# Editing an antibody against a DUF3791 domain-containing protein

The target is a DUF3791 domain-containing protein from unclassified Adlercreutzia: MDRQREITYMQVRMARCAMRTWDATLSQVSQRFAKYDVTAYIEQNYDLLHLEGDEAVFEDVAAYVNRREAEEHAQAR

The starting antibody Fv, with its heavy chain (HC) and light chain (LC) each numbered sequentially: VH: QVQLVQSGAEVRKPGASVKVSCKASGDSFTDYYLSWVRQAPGQGLEWMGSIDPFLGYTAYAQKFQGRVTITADESTSTAYMELSSLRSEDTAIYYCAREDETTGGMGSWGKGTLVTVSS VL: DIQMTQSPSTLSASIGDRVTITCRASEGVSSYLAWYQQKPGKAPKLLIYKTSNLQSGAPSRFSGSGSGTDFTLTISSLQPDDFATYYCQQYKRQRKTFGGGTKLEIK

Backbone model:
Amino acid sequence: MDRQREITYMQVRMARCAMRTWDATLSQVSQRFAKYDVTAYIEQNYDLLHLEGDEAVFEDVAAYVNRREAEEHAQAR
Amino acid sequence: QVQLVQSGAEVRKPGASVKVSCKASGDSFTDYYLSWVRQAPGQGLEWMGSIDPFLGYTAYAQKFQGRVTITADESTSTAYMELSSLRSEDTAIYYCAREDETTGGMGSWGKGTLVTVSS
Amino acid sequence: DIQMTQSPSTLSASIGDRVTITCRASEGVSSYLAWYQQKPGKAPKLLIYKTSNLQSGAPSRFSGSGSGTDFTLTISSLQPDDFATYYCQQYKRQRKTFGGGTKLEIK
Repeated sequence: MDRQREITYMQVRMARCAMRTWDATLSQVSQRFAKYDVTAYIEQNYDLLHLEGDEAVFEDVAAYVNRREAEEHAQAR
Repeated sequence: QVQLVQSGAEVRKPGASVKVSCKASGDSFTDYYLSWVRQAPGQGLEWMGSIDPFLGYTAYAQKFQGRVTITADESTSTAYMELSSLRSEDTAIYYCAREDETTGGMGSWGKGTLVTVSS
Repeated sequence: DIQMTQSPSTLSASIGDRVTITCRASEGVSSYLAWYQQKPGKAPKLLIYKTSNLQSGAPSRFSGSGSGTDFTLTISSLQPDDFATYYCQQYKRQRKTFGGGTKLEIK
């Protein structure tokens, strides 16, 4: 299986998880993912993430987004 | 309210293959993973594998890798599990189960399909 | 694959008893642990998800606890309907695994 295709599949699955968990549209998820470079985060961490079930992967992604938001708010002060 | 309707009991000889179906009623077939879990007589539950029907992405237990193929047909809202090179120890009830999106657990189960492998 | 070990394999108890069933994972599964109830001739039924969350429709006498590798299912006051086999299942990994089961019998 093509590694790049597997990475893309994970990115798509996480976007769908985010839509459900955040009760958000694809457009809203895409904007938030772009703001915090979530697709790059998934690609960079794929070797660790690919063994995990979607629930575990999404919690890691969500924690990453939360950390980035906290850093953004601290810098804006 | 999802109902999972499985195909009927099967009898096979060793070395053959069997394909069991699981039809989901209701909407959102492609929104949820569907898993296959088997249970031999008097034994525990064994997770065999799962499919994401939206992407066609599959995962298989190591024990069944190479012998099991899980597929889905979105147009009929039906998933399939095919097990090849059957042995007598493959005699079991085969369940399909759907992952609950809010819990991650298997919240909906079919009634099971008995597969008997005998000479 | 992560091995899930349940104990005891069989438990005899009386109506009204407090019952505990344990599940140990060979690797940390964080909180991604579910419990299922199965009665003879029936499909399993989800009771508890993510270690401690009671599934809708499950009786409040069921509770779950634990983290990492060690998990417990507790029935606070055993009822006749609770005589069944119970399975834990990890879903931290893509490859799910069930425990071997605990059969709860009437004493």

All structures here are predicted, and every verdict on binding is computed from them rather than measured.

## Step 1: HC D52->E and LC K96->Y

HC D52 in CDR-H2 grazes target R13, and LC K96 in CDR-L3 grazes target G53. Together, the edits are expected to hurt badly, and the starting design remains the template. The variant cannot be placed reliably on the target, so its contacts are unknown. Both side chains grow and may crowd the interface, but neither can be blamed individually.

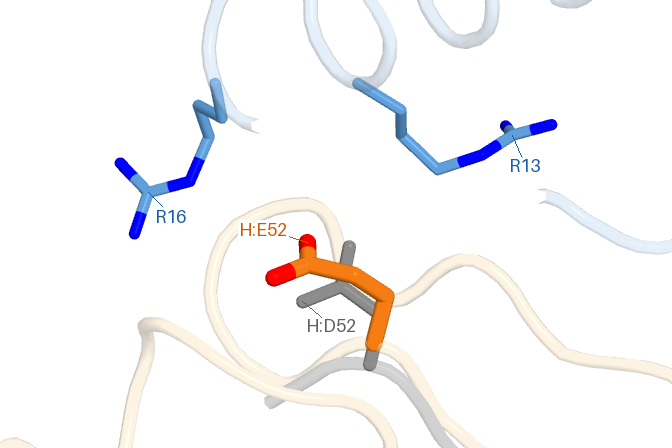
HC D52->E near target R13 and R16, with the old side chain in gray, the new one in orange and target residues in blue. Only one of the repeated predictions is pictured each time, with dashes for its possible hydrogen bonds; a bond that most other predictions lack is treated as absent in the text.

## Step 2: HC Y57->F and HC E99->D

HC Y57 in CDR-H2 rests against target R13, while HC E99 in CDR-H3 has no lasting contact. The pair scores level with the template and is set aside. F57 still meets target R13, D99 makes no stable contact, and the HC D31 backbone gains a hydrogen bond to target R20. The ring at 57 seems able to manage without its hydroxyl.

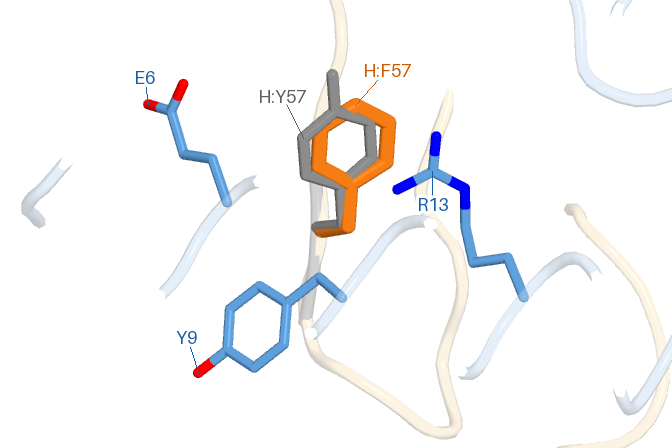
HC Y57->F with target E6, Y9 and R13.

## Step 3: HC D31->Q

HC D31 in CDR-H1 forms a salt bridge with target R16. Replacing it with a neutral amide leaves predicted affinity about the same, so the template stands. Q31 gives up the bridge and hydrogen-bonds to target R20 through its backbone, while HC E101 loses its packing against that arginine. The bridge may be worth little, or the new bond may compensate.

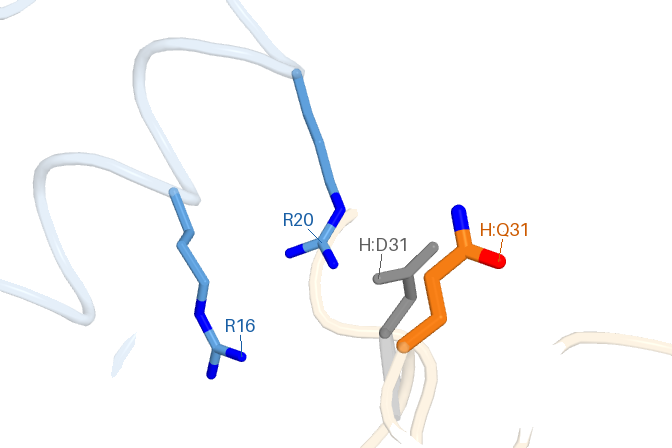
HC D31->Q with target R16 and R20.

## Step 4: HC T30->Q and LC K92->R

The backbone of HC T30 in CDR-H1 hydrogen-bonds to target R16. LC K92 in CDR-L3 has a salt bridge to target E52 and a backbone bond to target G53. These edits are expected neither to help nor to hurt, and are dropped. All those interactions survive, and R92 adds packing against target E52. Preserving both the backbone bonds and the positive charge probably explains the tie.

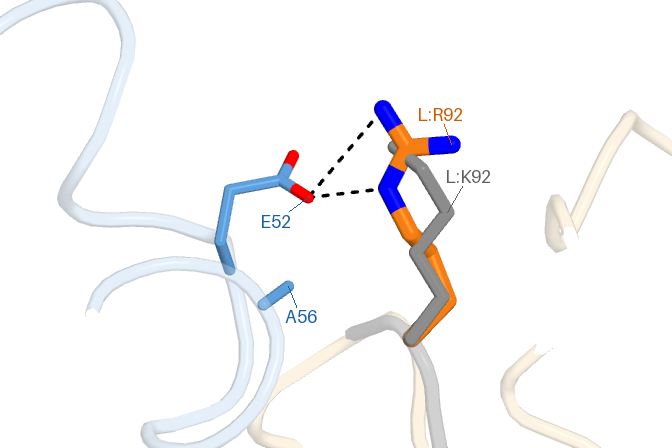
LC K92->R with target E52 and A56.

## Step 5: LC Y32->F

LC Y32 in CDR-L1 lies against helical target residues E55, A56 and E59, and hydrogen-bonds to E59. Removing its hydroxyl is expected to enhance affinity, and this design becomes the template. F32 keeps the packing without the hydrogen bond. The contacts alone do not explain the gain, though a hydroxyl must shed water to enter an interface, and its bond here may not repay that cost.

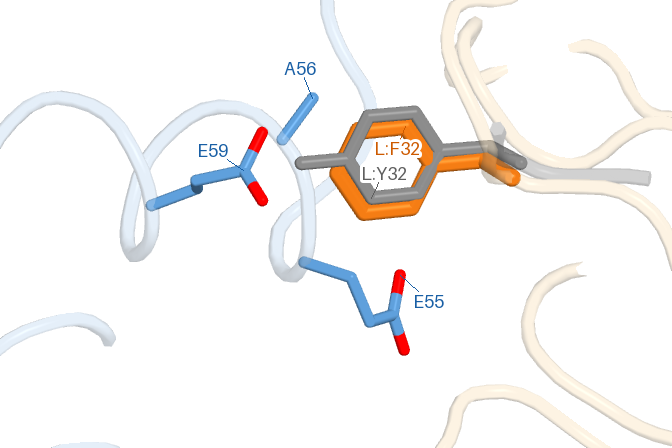
LC Y32->F with target E55, A56 and E59.

## Step 6: HC G104->N

HC G104 in CDR-H3 only brushes target E55. With asparagine there, the design scores on a par with the template, which is retained. N104 packs against target E55, and HC Y33 gains contact with target D54. There appears to be room for a small neutral side chain, but little reward for adding one.

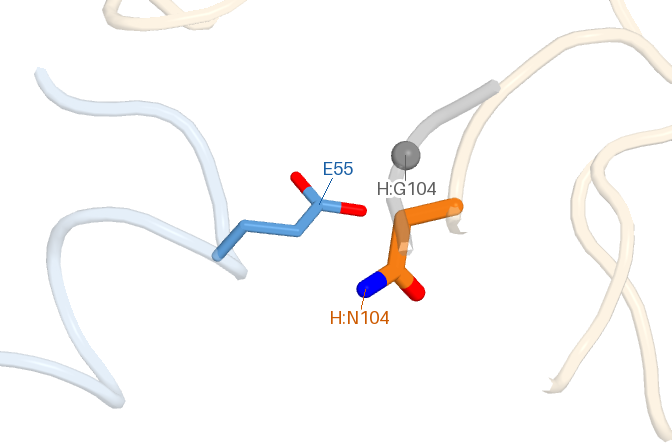
HC G104->N with target E55.

## Step 7: LC Y91->W

LC Y91 in CDR-L3 leans on target E55. The larger ring makes no real difference to predicted affinity, and tyrosine stays. W91 hydrogen-bonds to target E55 in place of the earlier packing, apparently trading one interaction for another of similar value.

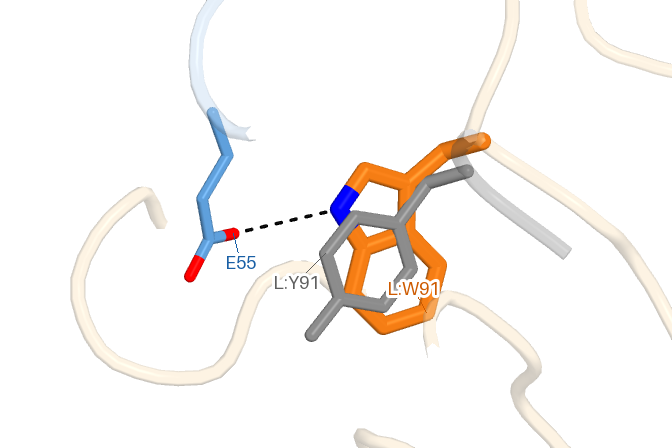
LC Y91->W with target E55.

## Step 8: HC D100->S and LC Q94->K

HC D100 in CDR-H3 has no consistent contact, while LC Q94 in CDR-L3 hydrogen-bonds to the backbone of target H50 and L51. The combination scores above the template, and both edits are carried forward.

K94 keeps both bonds and S100 lightly touches target E55, while HC D31 and HC Y32 gain packing against target R20. Removing an acid and adding a base plausibly suits the acidic patch of target E52, D54 and E55. Neither edit is tested alone, so the credit cannot be divided.

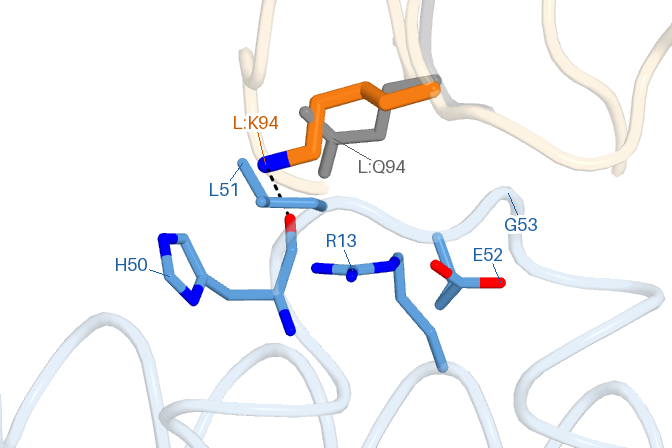
LC Q94->K with target R13, H50, L51, E52 and G53.

## Step 9: HC Y57->K

In the current template, HC Y57 touches target M1, E6 and R13. Lysine is expected to leave affinity roughly unchanged and is not adopted. K57 packs against target E6 and forms a salt bridge with it, but loses the other contacts. HC D31 also loses its packing and salt bridge with target R20. The new charge pair may just offset these losses.

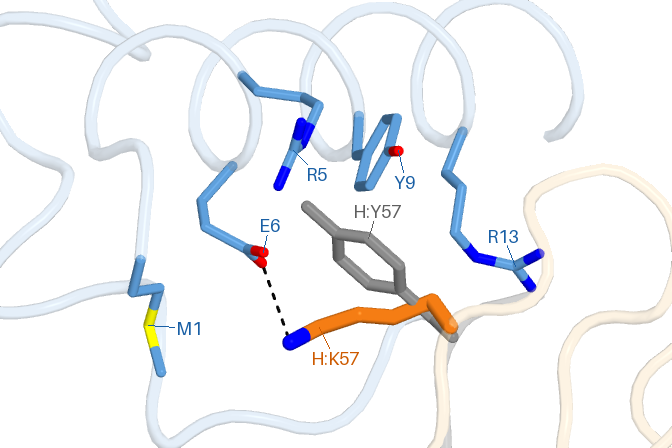
HC Y57->K with target M1, R5, E6, Y9 and R13.

## Step 10: HC E101->F and HC T103->S

In CDR-H3, HC E101 forms a salt bridge with target R20 but also sits near the like charge of target D54. HC T103 has no regular contact. This pair is expected to help, and both edits join the template.

F101 settles against target R16 and C17, while S103 makes no lasting contact. HC L55 gains packing with target V12, though HC D31 loses it with target R20 and HC Y33 with target R13. Relieving repulsion and covering the helix with a ring could outweigh the lost bridge, but a contribution from S103 cannot be excluded.

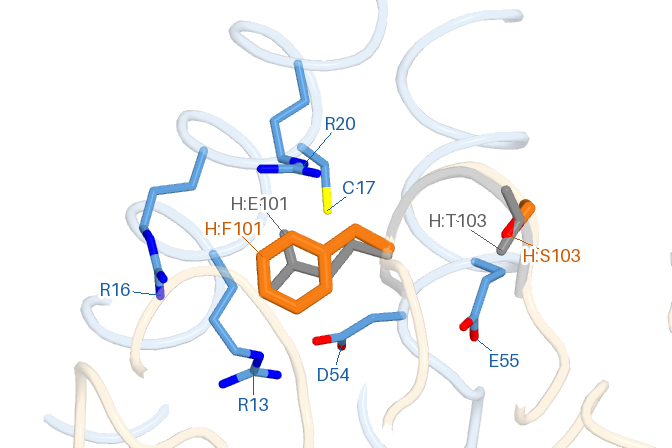
HC E101->F and HC T103->S with target R13, R16, C17, R20, D54 and E55.

## Step 11: HC L34->I

HC L34 in CDR-H1 makes no stable contact with the target. Isoleucine scores about even with the template and is not kept. I34 is also out of contact, although HC D31 regains packing against target R20. Exchanging similar hydrophobic residues away from the interface probably changes little that the target encounters.

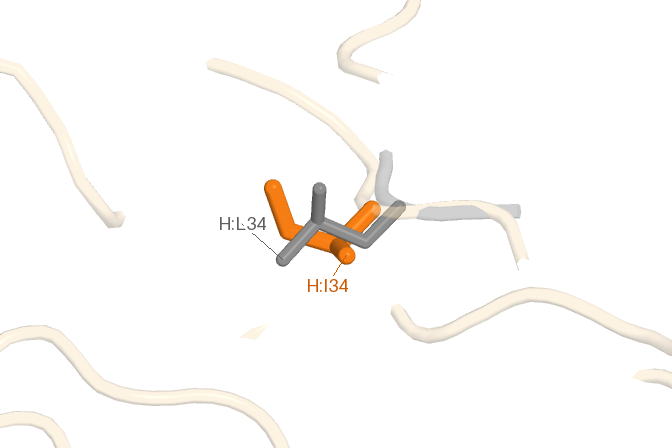
HC L34->I, with no target residue near enough to draw.

## Step 12: HC Y57->L and HC G104->D

HC Y57 rests on target R13, and HC G104 skims target E55. The two edits are expected to reduce affinity, so the template is unchanged. L57 touches target Y9 instead of R13, and D104 finds no steady partner. Leucine offers neither a flat ring for the arginine nor lysine's compensating salt bridge, while aspartate brings negative charge toward an acidic patch. Either or both could account for the decline.

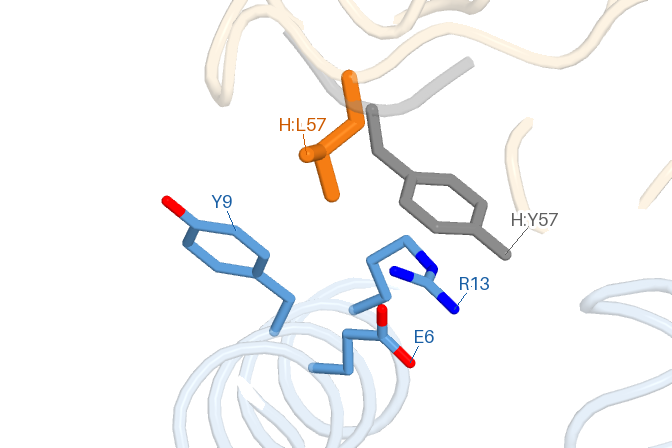
HC Y57->L with target E6, Y9 and R13.

## Step 13: HC M106->F

HC M106 in CDR-H3 has no persistent target contact. Predicted affinity holds steady with phenylalanine, and methionine is retained. F106 does not engage the target either, though HC Y33 recovers its packing against target R13. The added ring seems tolerated but poorly placed to contribute.

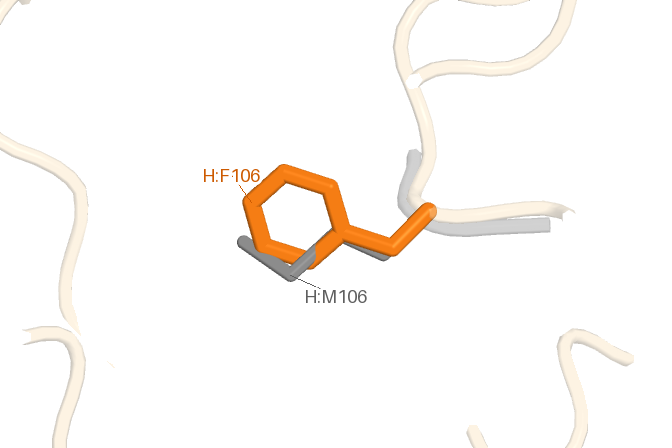
HC M106->F, with no target residue near enough to draw.

## Step 14: HC Y57->W

HC Y57 still lies against target R13. Tryptophan is expected to enhance affinity, and it enters the template. W57 keeps that contact, adds packing against target Y9 and hydrogen-bonds to target E6. HC Y33 and HC D52 also gain packing with target R13, and HC D31 regains its salt bridge to target R16.

The broad indole ring, with its NH donor, probably succeeds by engaging successive turns of the helix at once. It combines the R13 contact of phenylalanine with a polar link to target E6, the residue lysine pairs with.

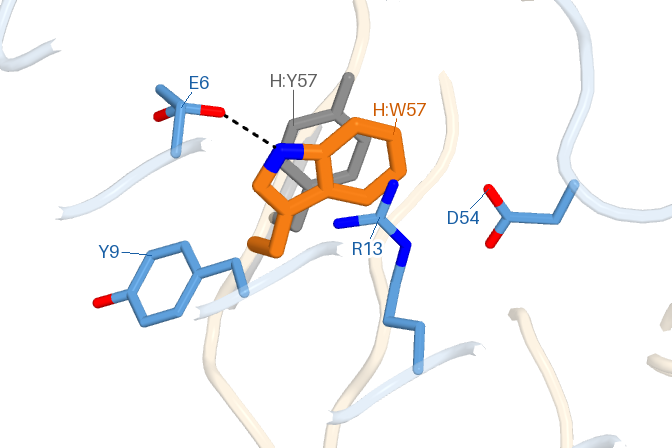
HC Y57->W with target E6, Y9, R13 and D54.

## Step 15: HC L34->I and LC T51->A

Neither HC L34 nor LC T51, in CDR-L2, is in steady contact with the target. The variant scores much like the template and is left behind. Both new residues remain out of contact. HC T102 shifts from target T21 to C17, and HC Y33 and HC D52 lose packing with target R13, which suggests that those particular contacts are not decisive.

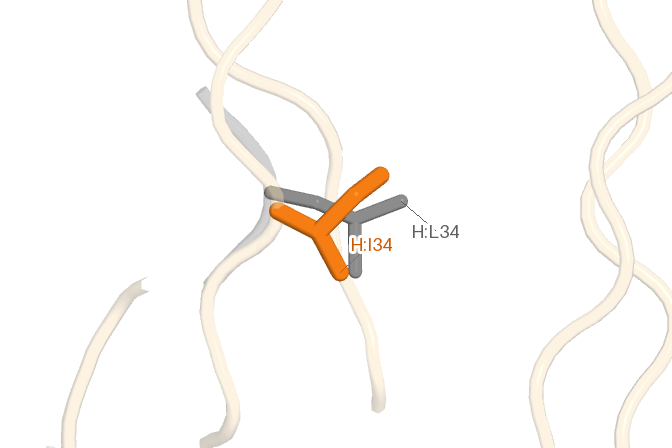
HC L34->I, with no target residue close enough to show.

## Step 16: HC W57->L and HC G105->T

HC W57 hydrogen-bonds to target E6 and packs against target Y9 and R13. HC G105 in CDR-H3 has no stable contact. This design scores far below the template, and both edits are discarded.

L57 retains only target Y9, and T105 finds no partner. HC D31 loses its bonds to target R16 and R20, and a new salt bridge from LC K50 to target E55 does not make up the deficit. Losing the indole is a likely cause, but replacing a flexible glycine may also strain CDR-H3.

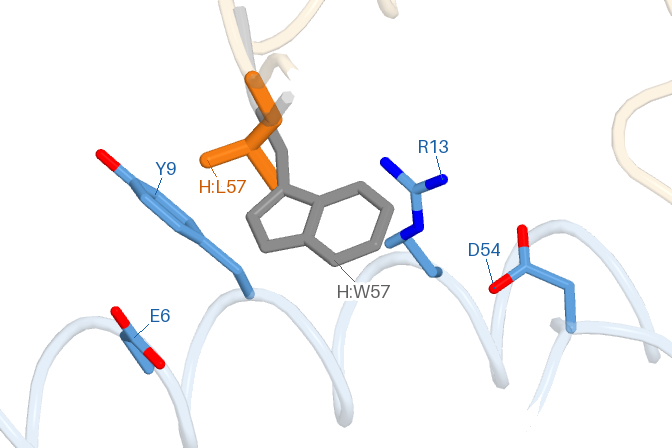
HC W57->L with target E6, Y9, R13 and D54.

## What the predictions favor

The best design comes from step 14 and carries HC Y57->W, D100->S, E101->F and T103->S, with LC Y32->F and Q94->K. It scores far above the start, with a confidently predicted interface.

Its sequence is: VH: QVQLVQSGAEVRKPGASVKVSCKASGDSFTDYYLSWVRQAPGQGLEWMGSIDPFLGWTAYAQKFQGRVTITADESTSTAYMELSSLRSEDTAIYYCARESFTSGGMGSWGKGTLVTVSS VL: DIQMTQSPSTLSASIGDRVTITCRASEGVSSFLAWYQQKPGKAPKLLIYKTSNLQSGAPSRFSGSGSGTDFTLTISSLQPDDFATYYCQQYKRKRKTFGGGTKLEIK

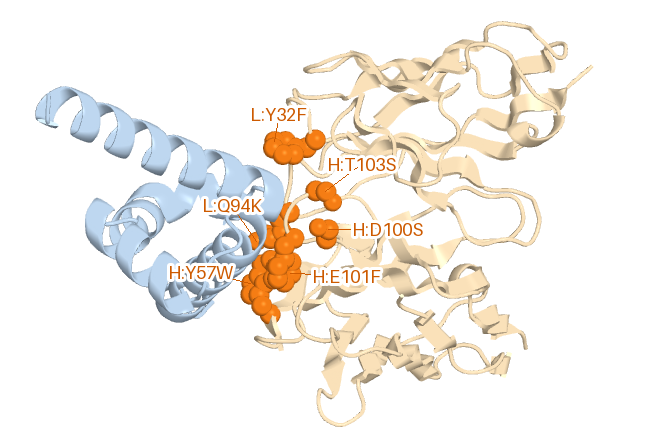
The whole final complex, with the target in pale blue, the binder in pale orange and side chains that differ from the start as orange spheres.

Along the target helix from E6 to T21, the predictions favor broad packing with well-placed polar bonds. Tryptophan is the best residue tried at HC 57, spanning target E6, Y9 and R13. Beside it, the hydrophobic HC F54 and L55 cover target Y9, V12, R13 and R16, while HC Y33 links target R13 and D54. HC F101, introduced together with S103, covers target C17 and R20 in the final model. HC D31 pairs with target R16 and R20, although glutamine does about as well in the starting design.

Around the acidic stretch from target E52 to E59, the models favor aromatic rings and positive charge. Phenylalanine is preferred to tyrosine at LC 32, and either tyrosine or tryptophan serves at LC 91. LC K92 and R93 pair with target E52, and LC K50 with target E59. Backbone bonds from LC 92 and 94 hold target G53 and L51, and lysine at LC 94 is favored together with serine at HC 100.

The predictions argue against leucine at HC 57, extra acid in CDR-H3 near target D54 and E55, and enlarging HC 52 and LC 96 together, although each warning rests on paired edits. Conservative swaps away from the interface offer little, and an extra hydrogen bond or salt bridge does not by itself raise predicted affinity.